Researcher: How can a minibinder grip a site that mixes charged side chains, exposed loop backbone and small hydrophobic patches? The target is a lysozyme from Sphingomonadaceae.

Target sequence: MAASKKTLAGVLGSAALAALTMAGLTSWEGKRNVAYRDIVGIVTACRGTTKGVEMGRVYTDAQCDAMDSASAIEHAEGVRRCTPALTGNQLVAAVLLTYNIGVGRVGGGGYCGSTAARRFNAGDLRGGCEAFRLWNRAGGRVVQGLVNRREYERRLCLTGL

Starting binder: RPVFEFDPEELRMIKGSLGGAMSFEERERFMAKVIEFAETGNVRSMTDEELRLLAEIVPDPEERREIFRRR

Predicted structure:
């Protein structure tokens, strides 16, 4: 029995949204076709994909695109589990956010426990986008790089609203 | 024993904070220097900008001041 074939464009609603997601991942996660062990010891390749990555492998661009699409689909499905009506630029922005803060769960940490998710679920799209700014700390301190990344994601989220 | 410890979630957030400002190679080199600092306290290989970035993510004020003394 064939499983449902998911593409990132199908999950997000358009090829343009898929391209926007990949551009954001390239900007903030980078892209490297050679598998490497990141600083916390996790084997990583392509645009931040970790699942199924084997140390010592070199992946083609086509392999990276497939692996990164599968990873982005998982993140989008996680976002939609807790914000089921989220679509368009808001969904893309939330996916980019979850690569950094984690998907999490309702009542816990990460995106699903966030003020942004609550506001989206209340129908407050602009307020949800603005709440991305709250994720600007590491080690108890505001980190300028997080401020910058959150602004990228927030501006994307607000686009077309 | 390590001089300083970052938890894995914080390291992920920190690594992801650098992407807009650094190439992949620059980021990986900087993160390796962060781990060297965490393990040994050594900052000799850091540029002034890298020291400022490190200081942003070290929570304790006395440890922040110590970074600049070790330069």
């Amino acid at each position: 029995m064939a499983a449902s074939k998911k593409t990132l464009a199908g999950v997000l609603g358009s090829a343009a949204l898929a391209a926007l997601t990949m551009a954001g991942l390239t900007s903030w996660e980078g892209k490297r076709n050679v598998a490497y062990r990141d600083i916390v010891g996790i084997v990583t390749a392509c645009r931040g994909t970790t699942k199924g990555v084997e140390m010592g492998r070199v992946y083609t661009d086509a392999q990276c695109d497939a692996m990164d699409s599968a990873s982005a689909i998982e993140h989008a499905e996680g976002v939609r589990r807790c914000t089921p009506a989220l679509t368009g630029n808001q969904l893309v922005a939330a996916v980019l956010l979850t690569y950094n803060i984690g998907v999490g769960r309702v009542g816990g940490g990460g995106y699903c426990g966030s003020t942004a998710a609550r506001r989206f679920n209340a129908g407050d799209l602009r307020g949800g986008c603005e709440a991305f700014r709250l994720w600007n700390r590491a080690g108890g301190r505001v980190v300028q790089g997080l401020v910058n990344r959150r602004e990228y994601e927030r501006r994307l989220c607000l686009t077309g609203l | 024993r390590p001089v300083f410890e970052f938890d894995p979630e914080e390291l992920r957030m920190i690594k992801g904070s650098l992407g807009g400002a650094m190439s992949f190679e620059e980021r990986e080199r900087f993160m390796a220097k962060v781990i060297e600092f965490a393990e040994t306290g050594n900052v000799r290989s850091m540029t002034d900008e890298e020291l400022r970035l490190l200081a942003e993510i070290v929570p304790d004020p006395e440890e922040r001041r110590e970074i600049f003394r070790r330069r």

Modeller: Every structure and outcome here is computed, not measured. The binder's first helix hydrogen-bonds through its backbone to target Asn100 and Arg149. Helix 2 covers target Tyr36 and Ile39, while helix 3 meets target Arg141 to Gln144.

Researcher: What does F24V/E28Y do?

Modeller: It scores far below the start. In helix 2, Phe24 originally rests against target Arg32 and Tyr36, while Glu28 grazes that tyrosine. The variant cannot be placed reliably, and neither replacement can be blamed alone.

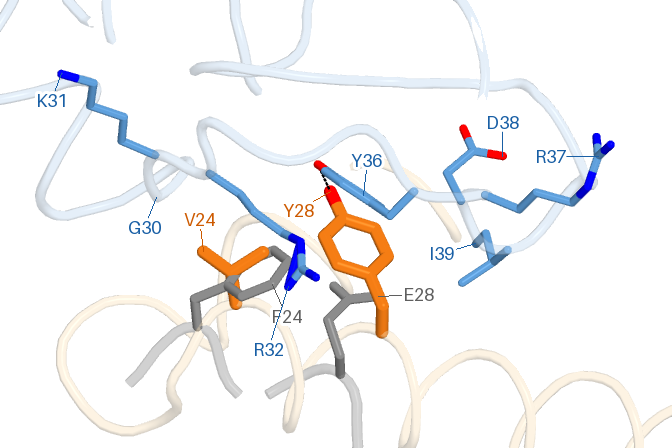
F24V/E28Y near target Arg32 and Tyr36, with old side chains gray, new ones orange and target residues blue. In every panel, a dashed line is a polar contact in that particular model; the text counts only contacts that most of the models share.

Researcher: And E9R, in helix 1?

Modeller: It is predicted to be harmless, but brings no gain and is dropped. Position 9 trades a glancing contact with target Ile101 for others with Gly109 and Gly110, perhaps too peripheral for charge to matter.

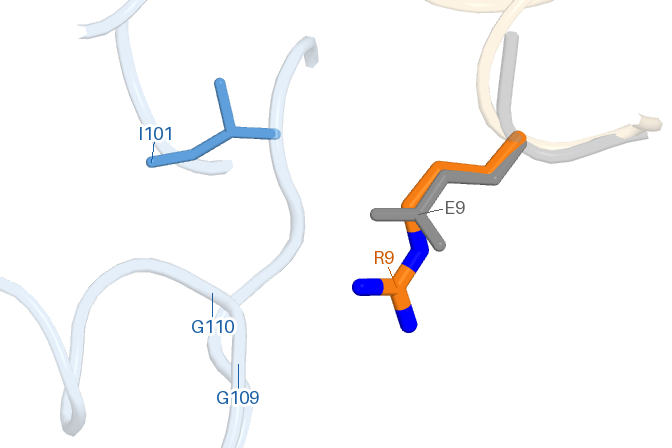
E9R beside target Ile101, Gly109 and Gly110.

Researcher: What about E56K/I57T, in helix 3?

Modeller: Predicted affinity falls sharply, leaving no dependable pose. Glu56 had hydrogen-bonded to target Arg141 and Gln144, and Ile57 brushed target Val143. Lysine may be repelled by the arginine, while threonine offers less hydrophobic surface.

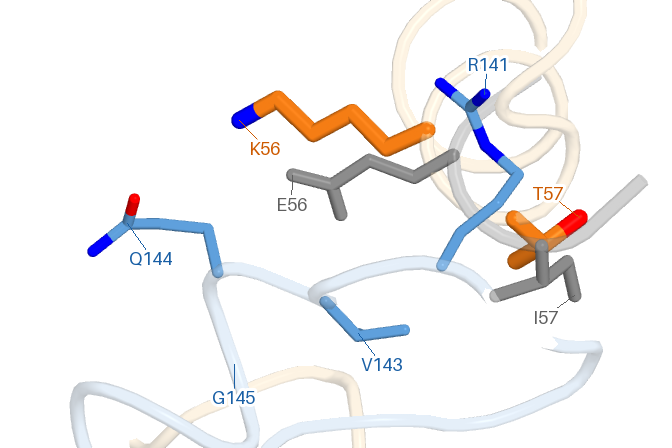
E56K/I57T with target Arg141, Val143 and Gln144.

Researcher: And the loop replacements G20L/V58Y?

Modeller: They score far below the start, with placement uncertain. Gly20 had skimmed target Ser27 and Trp28, and Val58 target Arg141. Larger side chains may not fit these margins.

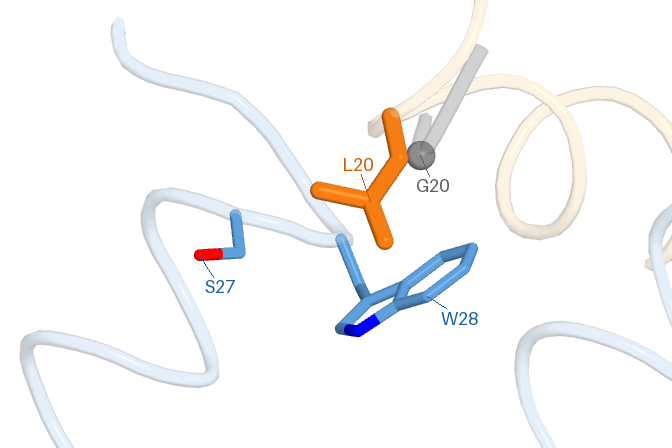
G20L near target Ser27 and Trp28.

Researcher: How does M13L/F24V/V58I fare?

Modeller: Predicted affinity rises, and this becomes the working design. Leu13 retains methionine's contacts with target Asn100 and Leu146 and adds Ile101, plausibly a better hydrophobic fit. Val24 keeps target Arg32 and Tyr36 and adds Gly30 and Lys31, while Ile58 makes no lasting contact. Elsewhere, Phe4 and Phe6 gain packing, though Lys15 and Arg27 each lose a hydrogen bond. Credit cannot be divided, but valine's acceptance here casts suspicion on E28Y in the first round.

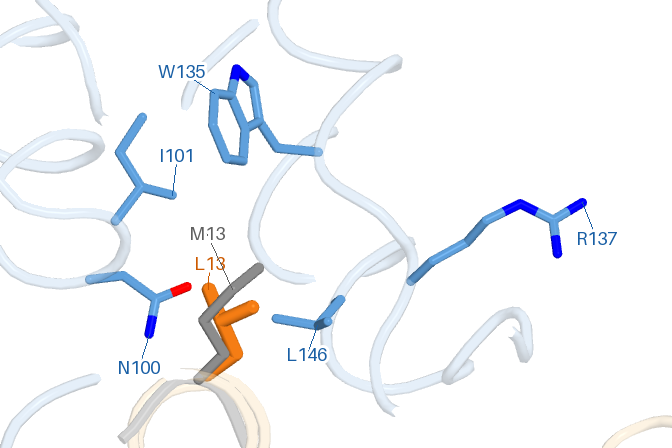
M13L among target Asn100, Ile101 and Leu146.

Researcher: What follows from E10T/R27L/E28D?

Modeller: The combination is predicted to be very harmful, and its pose is unresolved. Glu10, Arg27 and Glu28 had hydrogen-bonded to the backbone of target Gly139, Trp28 and Ile39, respectively. Threonine and aspartate may fall short, and leucine's side chain cannot hydrogen-bond.

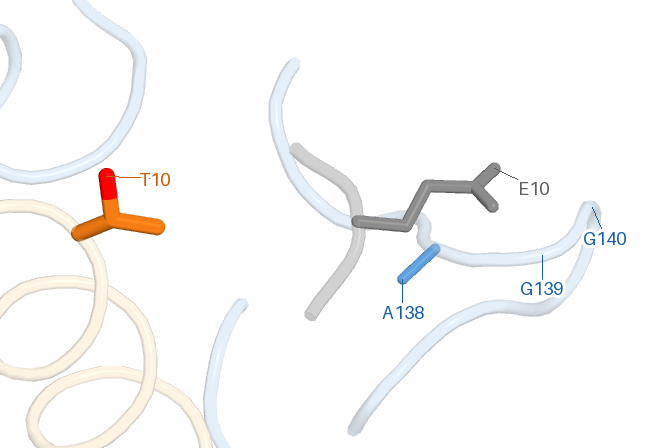
E10T beside target Ala138 and Gly139.

Researcher: And D7E?

Modeller: It scores below the working design. Neither acid at this loop position holds onto the target. Phe6 loses its packing against target Ala138, so the effect may be indirect.

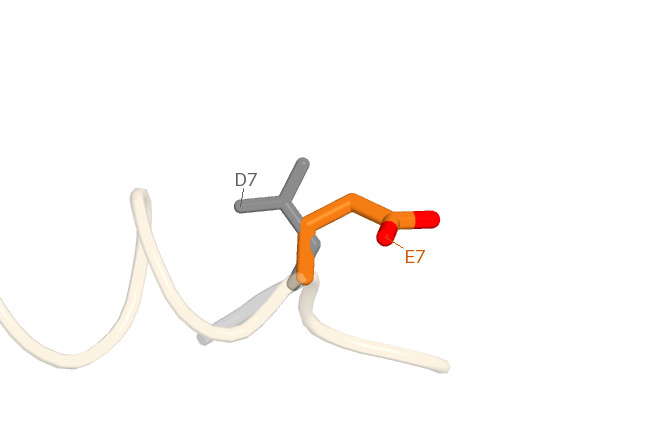
D7E, with no target residue near enough to draw.

Researcher: What about F4Q/L13A/K15F?

Modeller: Predicted affinity falls steeply, without a trustworthy pose. Phe4 had leaned on target Arg141, Leu13 on target Ile101 and Leu146, and Lys15 formed a salt bridge with target Asp38. The replacements probably sacrifice both packing and charge pairing.

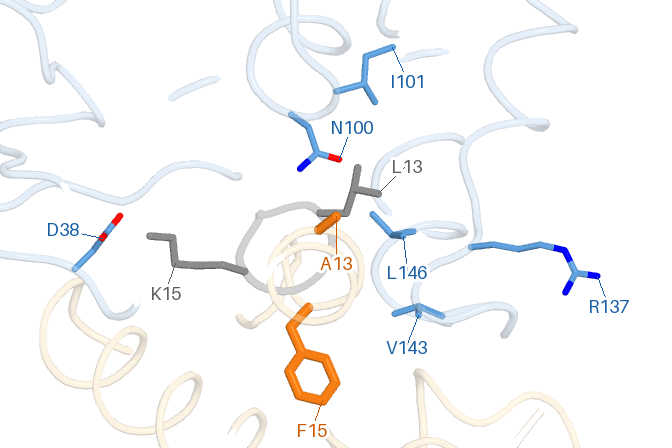
L13A/K15F near target Asp38, Ile101 and Leu146.

Researcher: What does I57R do alone?

Modeller: It is predicted to be very harmful. Arginine still lies against target Val143, as isoleucine does, but neighbouring Glu56 loses a backbone-to-backbone hydrogen bond with target Gln144. A charge on this hydrophobic patch may disturb the local fit.

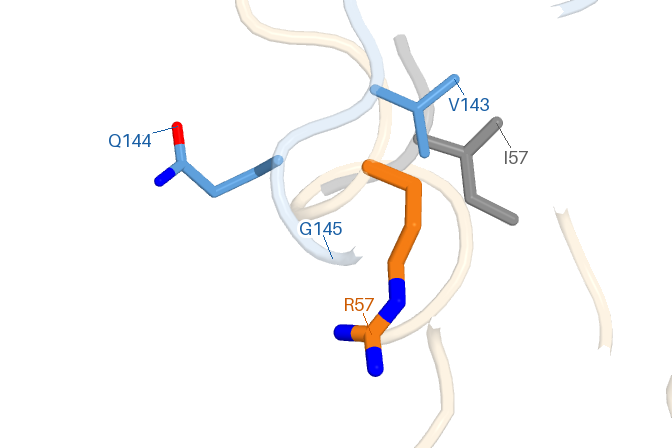
I57R with target Val143 and Gln144.

Researcher: And I57Y?

Modeller: This scores above the working design and is carried forward. Tyrosine also covers target Val143. Glu56 regains a backbone hydrogen bond to target Arg141, and Arg27 bonds to target Glu29 and Tyr36, although Phe4 and Phe6 lose their packing. An uncharged ring may seat the binder better.

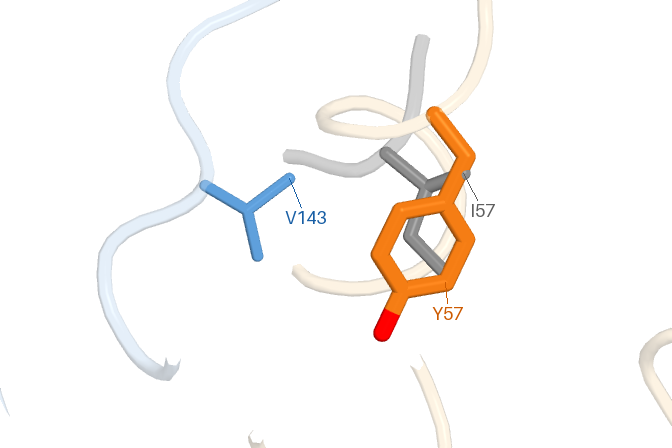
I57Y beside target Val143.

Researcher: How about I14S/P59I?

Modeller: Predicted affinity falls a long way, and no reliable pose emerges. Ile14 had packed against target Ala138, while Pro59 lightly touched target Gly139 and Arg141. Lost hydrophobic contact or a looser binder loop could be responsible.

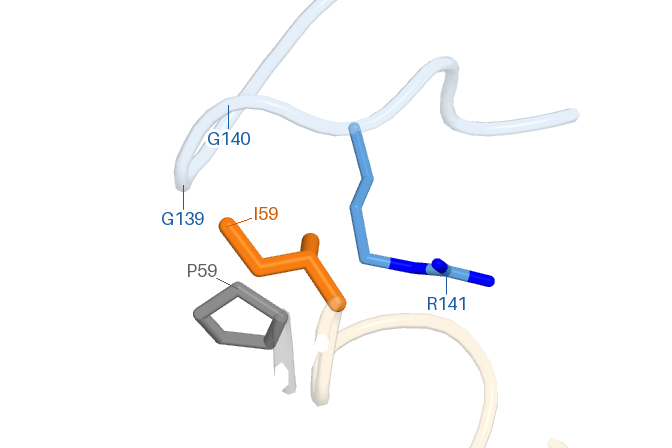
P59I near target Gly139 and Arg141.

Researcher: What comes of R1M/E63L?

Modeller: The pair is predicted to be helpful and joins the working design. Neither position, at the N-terminus or in helix 4, steadily touches the target before or after, so contacts do not explain the gain.

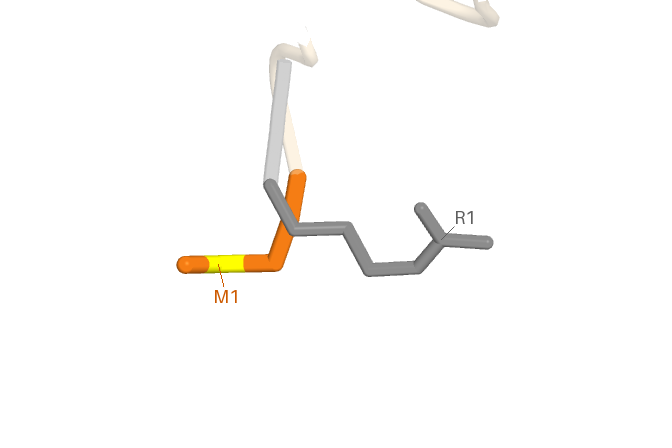
R1M, with no target residue within drawing range.

Researcher: And E28I/E56Q/P59L?

Modeller: It scores far below the working design. Ile28 packs against target Arg32 and Tyr36 but gives up glutamate's contact with Asp38 and hydrogen bond to Ile39. Gln56 keeps the bond to target Gln144 but loses Arg141, and Leu59 only grazes target Gly139. Arg12, Ile14 and Arg27 also lose contacts, suggesting a wider shift.

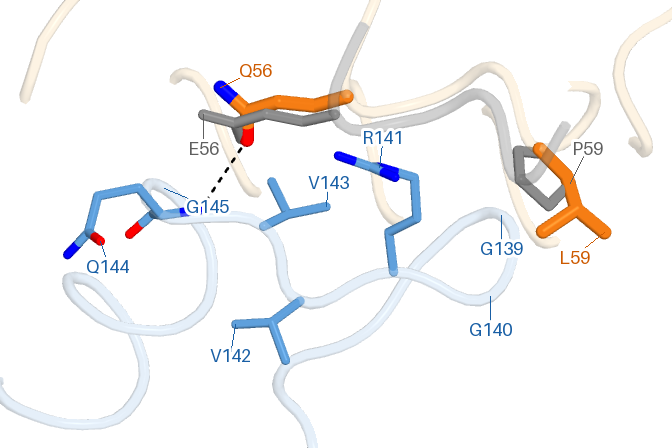
E56Q/P59L along target Gly139, Arg141 and Gln144.

Researcher: What about R12L/E28M/Y57R?

Modeller: It is predicted to be very harmful, with no credible placement. Leucine and methionine cannot reproduce the side-chain bonds from Arg12 and Glu28 to the backbone of target Asn100 and Ile39. Arg57, replacing the ring on target Val143, has already scored poorly alone.

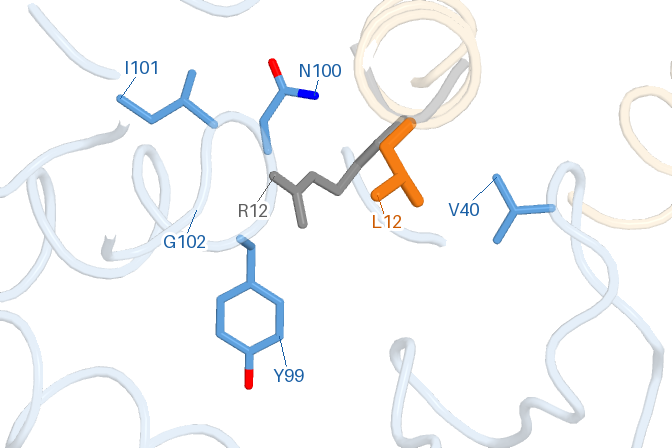
R12L near target Tyr99, Asn100 and Ile101.

Researcher: How does I14F/E56S do?

Modeller: Predicted affinity falls heavily. Phe14 merely brushes target Ala138, where isoleucine packed, and Tyr57 shifts there from target Val143. Ser56 keeps its backbone bond to target Arg141 but loses Gln144, probably for lack of reach.

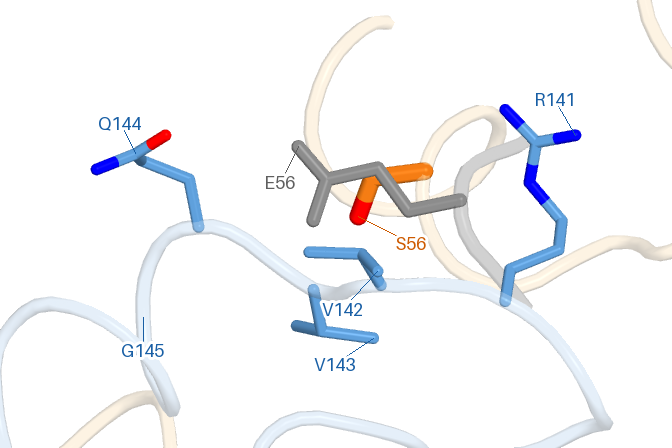
E56S beside target Arg141 and Gln144.

Researcher: And L11A/E28R?

Modeller: This scores far below the working design, and its pose is uncertain. Leu11 and Glu28 had both engaged target Ile39. Alanine offers less packing surface, and arginine probably cannot mimic glutamate's bond to that backbone, despite target Asp38 nearby.

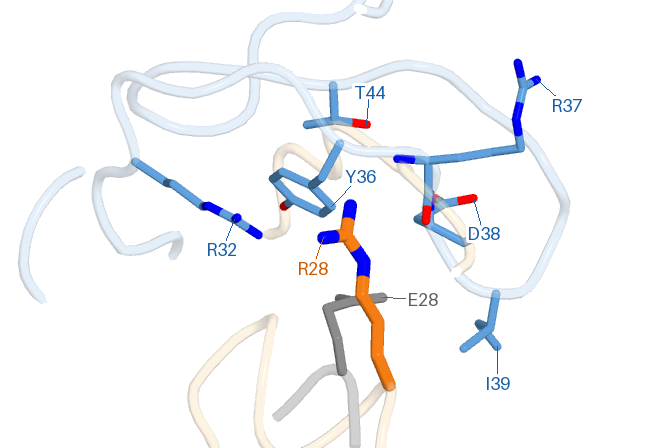
E28R among target Tyr36, Asp38 and Ile39.

Researcher: What does G16R do?

Modeller: It is predicted to be very harmful, leaving no convincing pose. Gly16 brings helix 1 close enough for a backbone hydrogen bond to target Arg149. A long, positive side chain probably crowds that spot and repels the target's arginine.

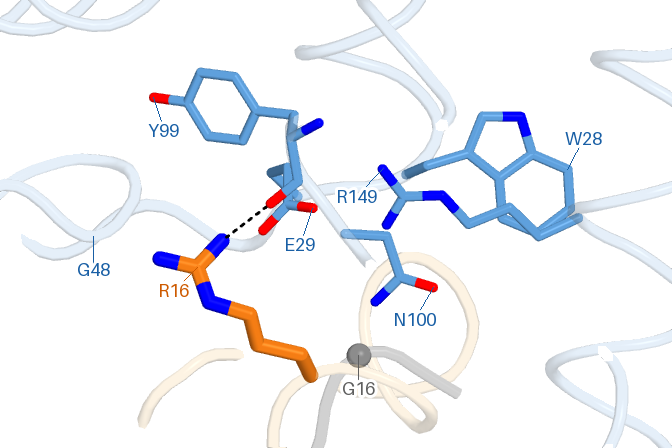
G16R near target Glu29, Asn100 and Arg149.

Researcher: And L11R/R12A/A55K?

Modeller: Predicted affinity falls greatly, with placement unresolved. Leu11 had covered target Ile39, Arg12 bonded to target Asn100, and Ala55 skirted target Arg141. Charge on a hydrophobic patch, a lost hydrogen bond and like-charge repulsion could all contribute.

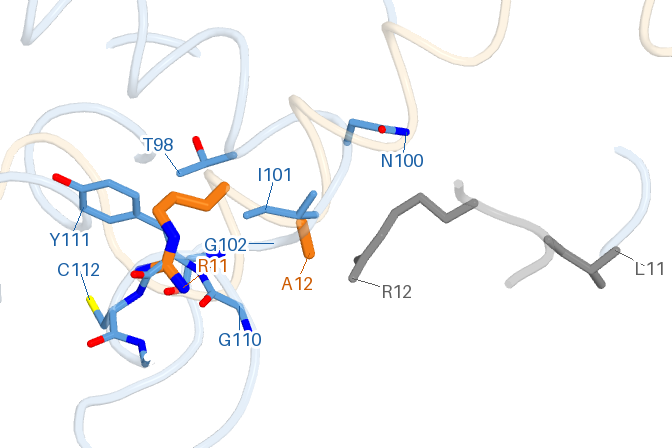
L11R/R12A near target Asn100 and Ile101.

Researcher: Which design is best overall?

Modeller: The one carrying R1M/M13L/F24V/I57Y/V58I/E63L, which scores far above the start and has a confidently predicted interface.

Final sequence: MPVFEFDPEELRLIKGSLGGAMSVEERERFMAKVIEFAETGNVRSMTDEELRLLAEYIPDPELRREIFRRR

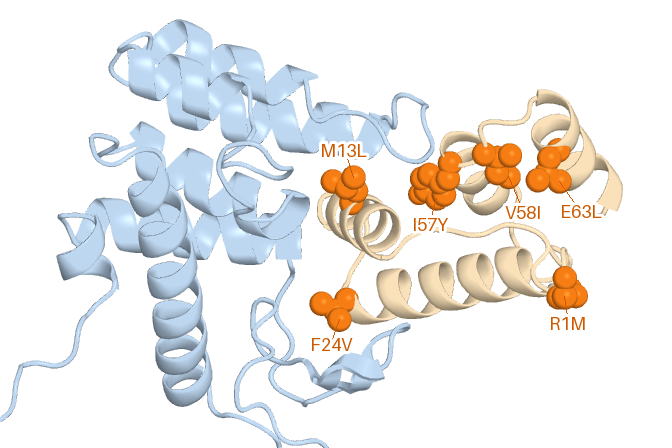
The final complex, with the target pale blue, the binder pale orange and side chains changed from the start as orange spheres.

Researcher: What does this target want from a binder?

Modeller: The predictions favor hydrophobic side chains fitted to its small patches: Leu13 on target Ile101, Ile14 on target Ala138, Val24 on target Tyr36, Tyr57 on target Val143, and Leu11, Met31 and Ile35 around target Ile39. They also favor long polar side chains that reach the target's backbone, namely Glu10, Arg12, Arg27, Glu28 and Glu56. Lys15 and Glu25 add salt bridges to target Asp38 and Arg32.

Keep glycine at binder position 16, and avoid arginine there or at 57, and glutamate at 7. Shortening the polar anchors, reversing their charge or making them hydrophobic also looks unfavorable, though that evidence comes from combined replacements.